# Editing a nanobody against a SWIM-type domain protein

The target is a SWIM-type domain-containing protein from Halobacteria: MPEANPVEQWQAALEEAGELTPELVEQITGVHGDRGVRAIEAVGEGRVKAYQDFTIVVGYEDEYIVEAEGCTCKDSEYNLDDDDPTEQCWHVLAVAIARRVGHVDYHDMWYSEVRELL

The starting binder is a nanobody (VHH): QVQLVESGGGLVQAGGSLRLSCAASGSTSNIRLMGWYRQAPGKQRELVAAIIIDGNPRYGDFVKGRFTISRGNAKNTVYLQMNSLSVEDTAVYYCAAFAQEKGGGIRIYWGQGTQVTVSS

The two are predicted to dock like this:
């Protein structure tokens, strides 16, 4: 059997559990450190939002589009090793967690439609 | 930086058609969505049509099948075909691009606007 990397391991476990257990929190933060802590906090605070056009992660000063190929935040552009699967910015981690525990804040409109109202 | 240049606005009789064009230049590889917004005097700006890069279009409810957004062969140009125009469509039409800049969050770029006037 192929060896699953640590990210694949916790994602599979989280998908099976459907919720963040204390054991999964320890596993995620063990792999990702502070990025994992920030991601878990963001999920709990409802900062992962899905619109019809984009998935958005709300940061303190900015909002970020998170796509399958990742994020263009400062951490992703300047700090991460693309070849290491454990090196993902907290925005990407937050989306991965929120989707698996059902804590995505869904909006039945386009982000591009509402951005001008907020 | 992204610059947007609109063209194609003007005066048209009710029932008529116009085709708007918008060309993006500059750092266009970061664009995730392009679209058209409009603003009539005394009203808030509202979405007319938008298209995600490599995705499906979206239209404001008031469009009711009358307008079509499309992209040129290059990803840097969008068109708005407006048919069955009515006086209520009179507004300034703005091209917009939503881009995610390297090292930053989402930025919105706007064109200067092009006037569409529908006479009865």
């Amino acid at each position: 059997m192929p060896e699953a990397n640590p990210v694949e391991q916790w994602q599979a476990a989280l998908e099976e559990a459907g919720e963040l257990t204390p054991e999964l929190v320890e596993q995620i933060t063990g792999v990702h450190g502070d990025r994992g802590v920030r991601a878990i906090e963001a999920v709990g605070e409802g900062r992962v939002k899905a619109y019809q056009d984009f998935t958005i992660v709300v940061g303190y000063e900015d909002e970020y589009i998170v796509e399958a190929e990742g994020c263009t935040c400062k951490d992703s552009e300047y700090n991460l090793d693309d070849d290491d699967p454990t090196e993902q910015c907290w925005h990407v981690l937050a989306v991965a967690i929120a989707r698996r525990v059902g804590h995505v804040d869904y909006h039945d409109m386009w982000y591009s439609e509402v951005r001008e109202l907020l | 930086q992204v610059q947007l240049v609109e063209s194609g606005g003007g005066l048209v009789q009710a029932g008529g058609s116009l085709r708007l064009s918008c060309a993006a230049s500059g750092s266009t590889s970061n664009i995730r969505l392009m679209g058209w917004y409009r603003q009539a005097p005394g009203k808030q700006r509202e979405l007319v049509a938008a298209i995600i890069i490599d995705g499906n279009p979206r239209y404001g409810d008031f469009v009711k099948g009358r307008f079509t957004i499309s992209r040129g062969n290059a990803k840097n140009t969008v068109y708005l075909q407006m048919n069955s125009l009515s006086v209520e469509d009179t507004a300034v039409y703005y091209c917009a691009a939503f881009a995610q800049e390297k090292g930053g969050g989402i930025r919105i770029y706007w064109g200067q606007g092009t006037q569409v006037t529908v006479s009865s």

The site includes a helical stretch of the target (Y111, S112, E113, R115, E116), strand residues E63, Y64 and I65, and loop residues such as F54, D62, E67 and W110. It mixes aromatic surfaces with many acidic side chains. Numbering is sequential along each chain and follows no antibody scheme.

Every structure and binding effect described here is computed, not measured. Each variant is made from, and compared with, the template: the best design so far, initially the starting binder.

## Variant 1

How does G105W in CDR3 change affinity for the target?

Prediction: It probably leaves it about unchanged. Glycine only grazes target D62, E63 and Y64, whereas tryptophan lies against target K49, V58 and H107, with the binder in a different pose. The new arrangement brings no clear advantage, so the template stays.

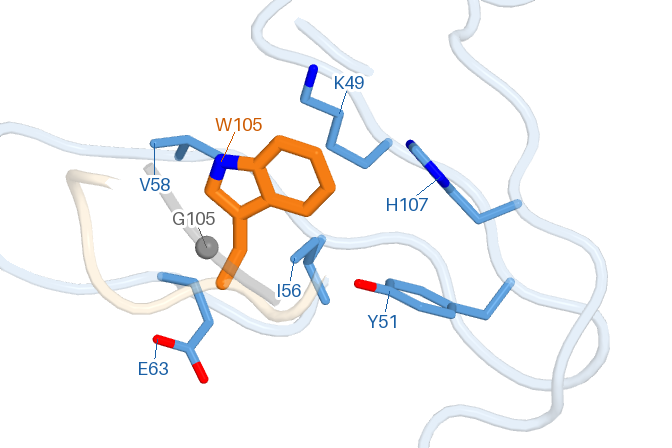
G105W near target K49, V58 and H107, with the old binder laid onto the new pose (old side chain gray, new orange, target residues blue). Each close-up shows one of several predicted models, with close polar atoms joined by dashes; the text counts only contacts that most of the models share.

## Variant 2

Is R32Y in CDR1 a help, a hindrance or neither for binding?

Prediction: A major hindrance. Arginine rests on target F54 and I65 and forms a salt bridge with E67. The tyrosine variant cannot be placed reliably, plausibly because a neutral ring cannot replace that charge pairing.

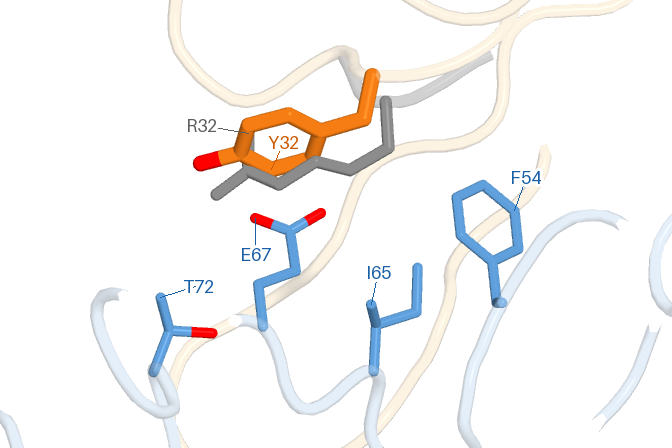
R32Y, overlaid on the template's pose, near target F54, I65 and E67.

## Variant 3

True or false: with I52D in CDR2, the nanobody binds less well than the template.

Prediction: True, far less well. Isoleucine sits against target F54 and W110, and no dependable pose emerges with aspartate. Burying a carboxylate against these aromatic rings is likely to be costly.

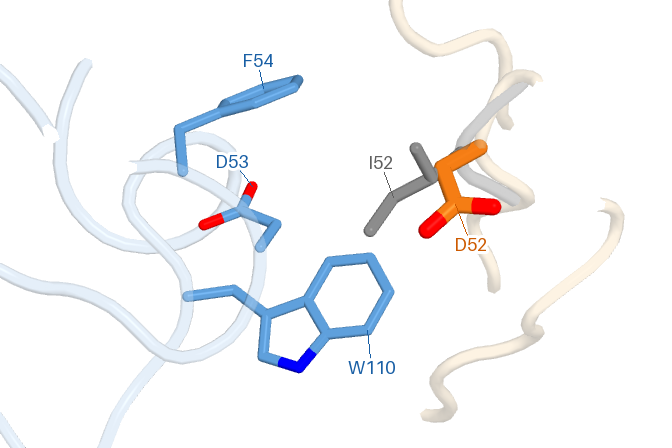
I52D, overlaid on the template's pose, near target D53, F54 and W110.

## Variant 4

Does binding survive the CDR3 edits Q100L and I108Q intact?

Prediction: No, it weakens sharply. Binder Q100 contacts target Y64 and I65 and hydrogen-bonds to T72 and the I65 backbone, while binder I108 leans on target R115. The variant has no trustworthy pose, and this pair alone cannot show which edit matters more.

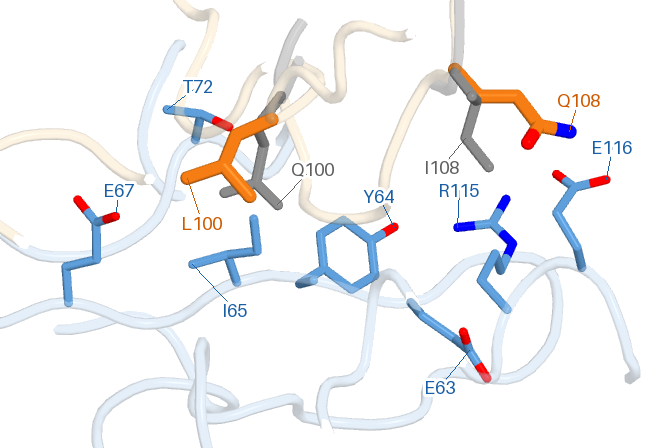
Q100L and I108Q, overlaid on the template's pose, near target I65, T72 and R115.

## Variant 5

How does R58E in CDR2 change affinity?

Prediction: It probably lowers it greatly. Arginine lies on target W110 and forms a salt bridge with E113. With glutamate the binder finds no convincing placement, perhaps because attraction to E113 turns into repulsion.

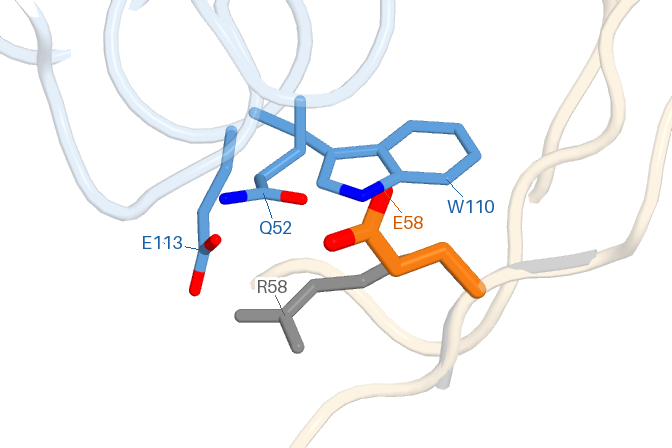
R58E, overlaid on the template's pose, near target W110 and E113.

## Variant 6

What is the verdict on Q100H in CDR3: help, hindrance or neither?

Prediction: A hindrance. The pose becomes uncertain. Histidine can form hydrogen bonds, but its rigid ring may not meet the target's I65 backbone and T72 as the flexible glutamine does.

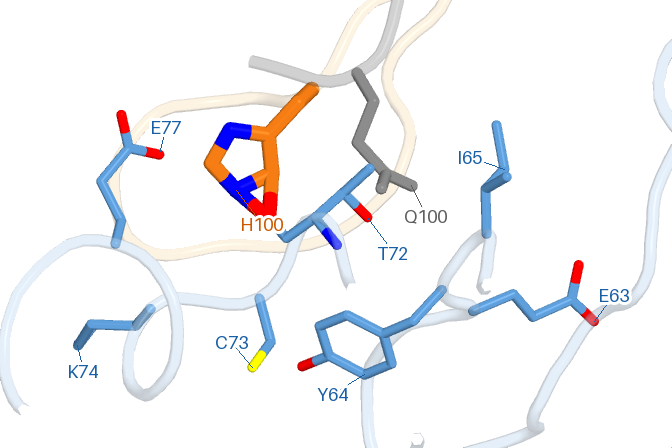
Q100H with target Y64, I65 and T72.

## Variant 7

True or false: E101D in CDR3 weakens binding.

Prediction: True, and by a lot. Glutamate merely brushes target T72, yet the shorter aspartate leaves the binder without a reliable pose. The contacts do not explain this result.

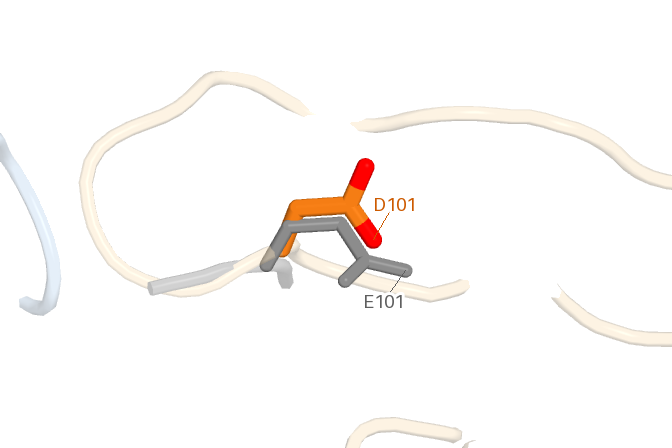
E101D, with no target residue close enough to be drawn.

## Variant 8

Does binding survive L33Y in CDR1 intact?

Prediction: No, it falls steeply. Leucine nestles among target F54, W110 and S112. Tyrosine yields no credible placement, which suggests that its larger, polar-tipped ring does not fit there.

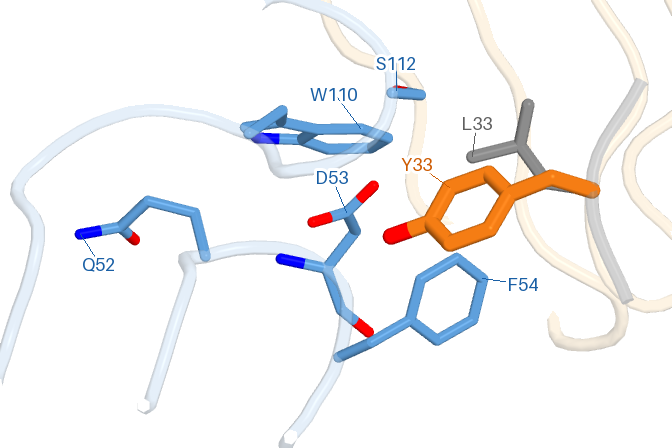
L33Y, overlaid on the template's pose, near target F54, W110 and S112.

## Variant 9

How does Q100L alone change affinity?

Prediction: It probably lowers it. The pose is unresolved, and leucine has no amide with which to replace this CDR3 glutamine's side-chain hydrogen bonding. The loss is smaller than in variant 4, implying that I108Q adds harm there.

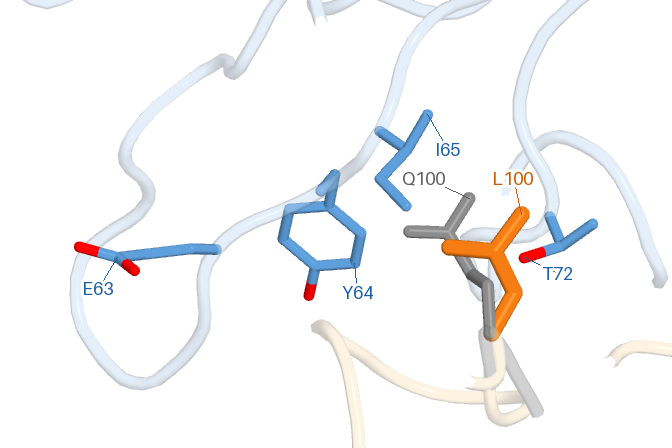
Q100L, overlaid on the template's pose, near target Y64, I65 and T72.

## Variant 10

Are P57T in CDR2 and G105P in CDR3 together a help, a hindrance or neither?

Prediction: A help. Binder position 57 only skims target W110, before and after. At 105, glycine's glancing contact gives way to a proline ring set against target D62 and Y64, and proline may also steady the loop. The contacts point toward G105P, but neither edit is tested alone. Both enter the template.

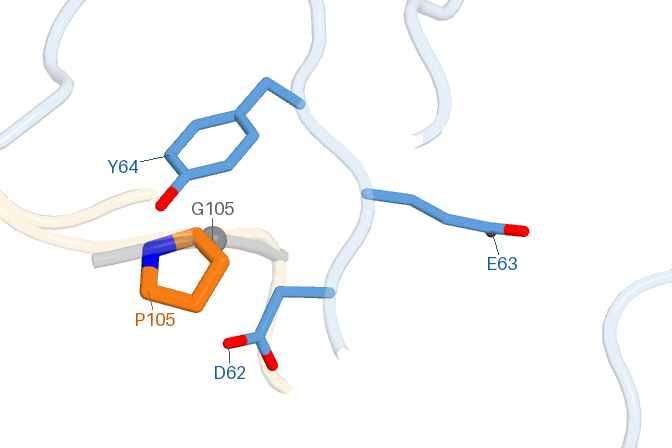
G105P with target D62, E63 and Y64.

## Variant 11

True or false: with R58H in CDR2, the nanobody no longer binds as well as the template.

Prediction: False; it binds better. Histidine keeps the contact with target W110 and exchanges the salt bridge to E113 for a hydrogen bond and close packing. Taken with R58E, this suggests that the position needs a partner for E113 but not necessarily a positive charge. R58H joins the template.

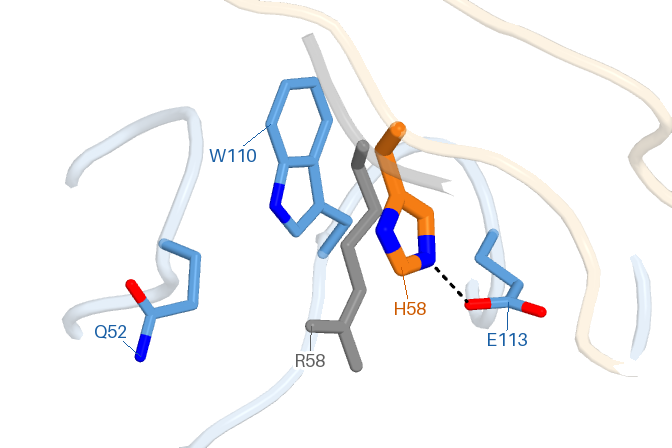
R58H with target Q52, W110 and E113.

## Variant 12

Does binding survive F98R and G104R in CDR3 intact?

Prediction: No, it weakens greatly. Binder F98 covers target Y111, S112 and R115, while G104 hardly reaches target Y64. With both arginines, no pose is dependable. Lost aromatic packing or crowding in the loop could be responsible.

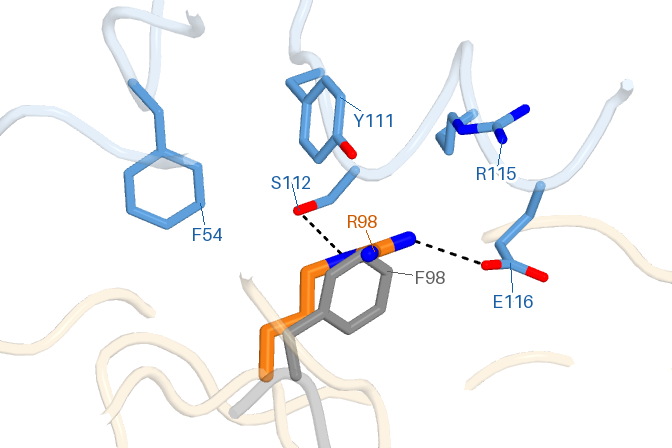
F98R with target Y111, S112 and R115.

## Variant 13

How do F98I and K102G in CDR3 change affinity?

Prediction: They probably lower it. Isoleucine keeps phenylalanine's contact with target S112 but loses Y111 and R115. Lysine's packing against target E77 dwindles to faint glycine contacts with T72, C73, E77 and Y78. Both edits remove contact surface, so either may contribute.

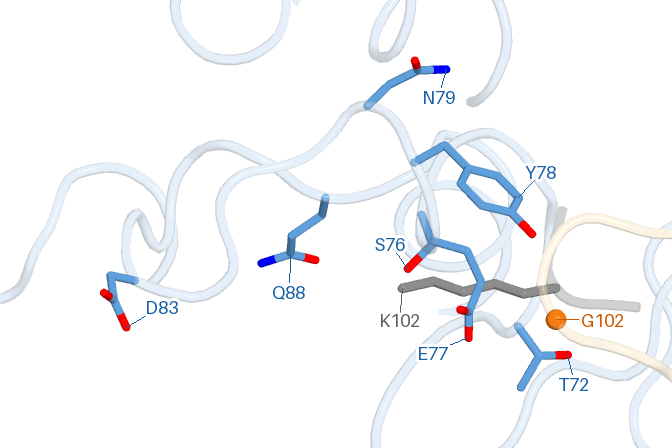
K102G with target T72, E77 and Y78.

## Variant 14

Do Q100L and I108N in CDR3 help binding, hinder it or neither?

Prediction: They hinder it severely. L100 still touches target I65 but loses the hydrogen bond to its backbone. N108 keeps the contact with target R115 and adds a hydrogen bond.

Elsewhere, binder I52 and H58 gain contact with target D53, and H58 hydrogen-bonds to target S112. However, binder L33 and A50 come off target W110, and L33 also leaves S112. The new contacts apparently fail to repay these losses. Q100L alone costs less on the earlier template, hinting that I108N shares the blame.

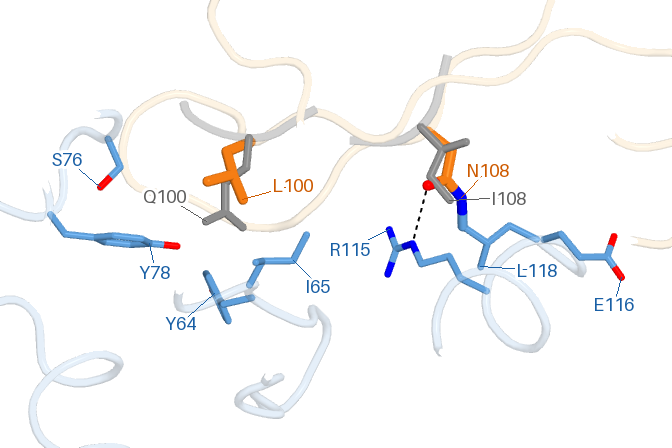
Q100L and I108N with target Y64, I65 and R115.

## Variant 15

True or false: F98Y and P105E in CDR3 together weaken binding.

Prediction: True, the nanobody binds less well. Tyrosine retains target Y111 and S112, trades R115 for F54 and hydrogen-bonds to the S112 backbone. Glutamate, like proline, lies against target D62 and Y64. Binder G104 gains a backbone hydrogen bond with target I65, while binder R32 loses contact with that residue. An acid beside D62, a looser loop or the changed ring contacts could each explain the decline.

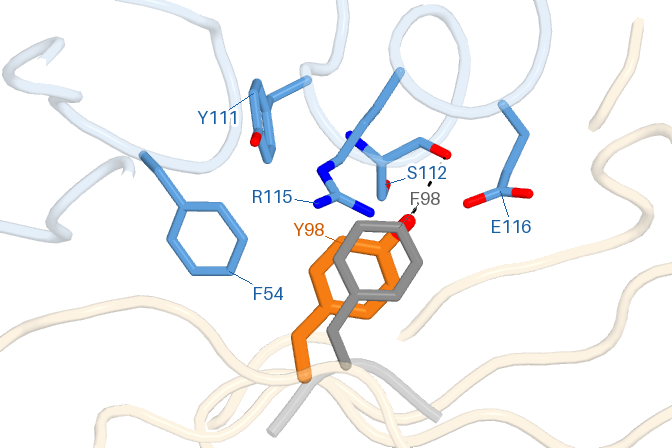
F98Y with target F54, Y111, S112 and R115.

## Variant 16

Does binding survive I106T in CDR3 intact?

Prediction: No, it becomes much weaker. Isoleucine presses against target E63, Y64, I65 and Y111, and its backbone hydrogen-bonds to that of E63. Threonine keeps only the backbone bond, so the larger hydrophobic side chain appears to be an anchor.

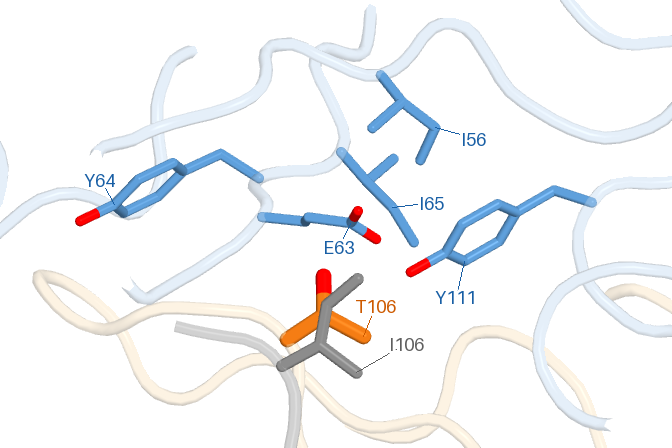
I106T with target E63, Y64, I65 and Y111.

## Variant 17

How does I106R, at the same position, change affinity?

Prediction: It probably lowers it drastically. The binder can no longer be placed with confidence. Long, charged arginine seems ill suited to the space that isoleucine fills between the target's strand and Y111.

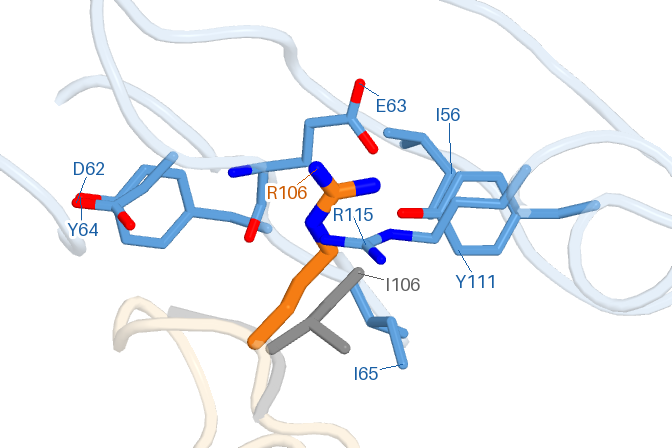
I106R, overlaid on the template's pose, near target E63, I65 and Y111.

## Variant 18

Is G104I in CDR3 a help, a hindrance or neither?

Prediction: A hindrance. Like glycine, isoleucine scarcely meets target Y64. Meanwhile, binder R32 loses target I65 and binder L33 loses target W110. Glycine may allow a loop shape that keeps CDR1 seated.

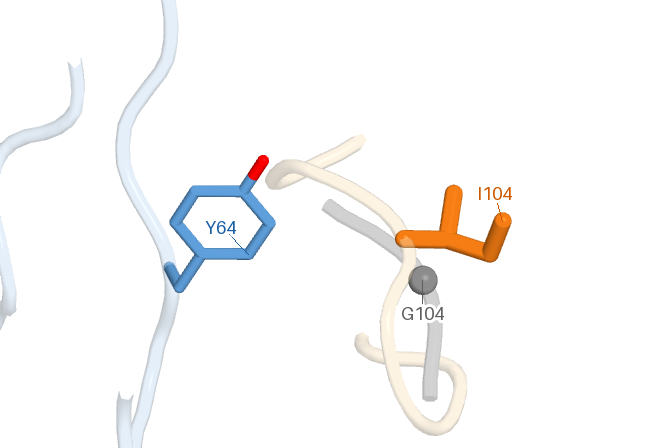
G104I with target Y64.

## Which design ranks highest?

Variant 11 does, carrying P57T, R58H and G105P: QVQLVESGGGLVQAGGSLRLSCAASGSTSNIRLMGWYRQAPGKQRELVAAIIIDGNTHYGDFVKGRFTISRGNAKNTVYLQMNSLSVEDTAVYYCAAFAQEKGGPIRIYWGQGTQVTVSS

It is predicted to bind far better than the starting nanobody, with moderate confidence in the modelled interface.

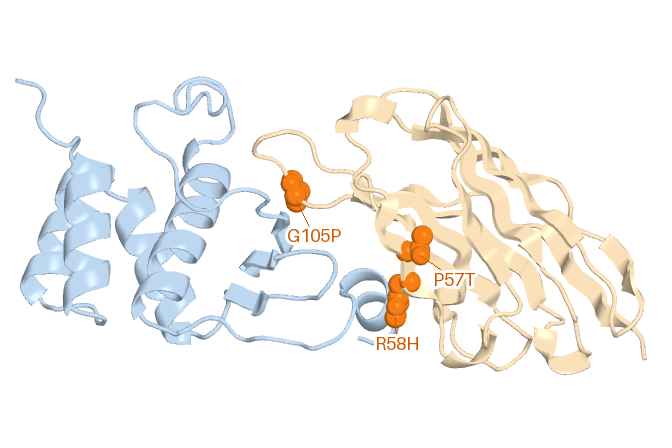
The whole final complex, with the target pale blue, the binder pale orange and the side chains changed by P57T, R58H and G105P as orange spheres.

## What does this target want from a binder?

The predictions favor closely fitted hydrophobic side chains: binder L33 and I52 at the target's F54 and W110 patch, F98 against its helix, I106 between its strand and Y111, and probably I108 on its R115. The evidence for F98 and I108 comes only from paired edits.

Around these, they favor matched polar partners: a positive binder R32 for target E67, glutamine at 100 for the target's I65 backbone, and histidine at 58 to meet both target W110 and E113. In CDR3 they prefer keeping E101 and G104, and placing proline at 105, tested only alongside P57T. Binder framework residues Y37, R45, L47 and W110 also meet the target's helix, but no variant tests them.

The predictions disfavor charged or more polar replacements at the hydrophobic positions, an acid facing target E113, and bulk at binder position 104. They also caution against trading packing for hydrogen bonds, since variants that gain such bonds while losing established contacts rank lower.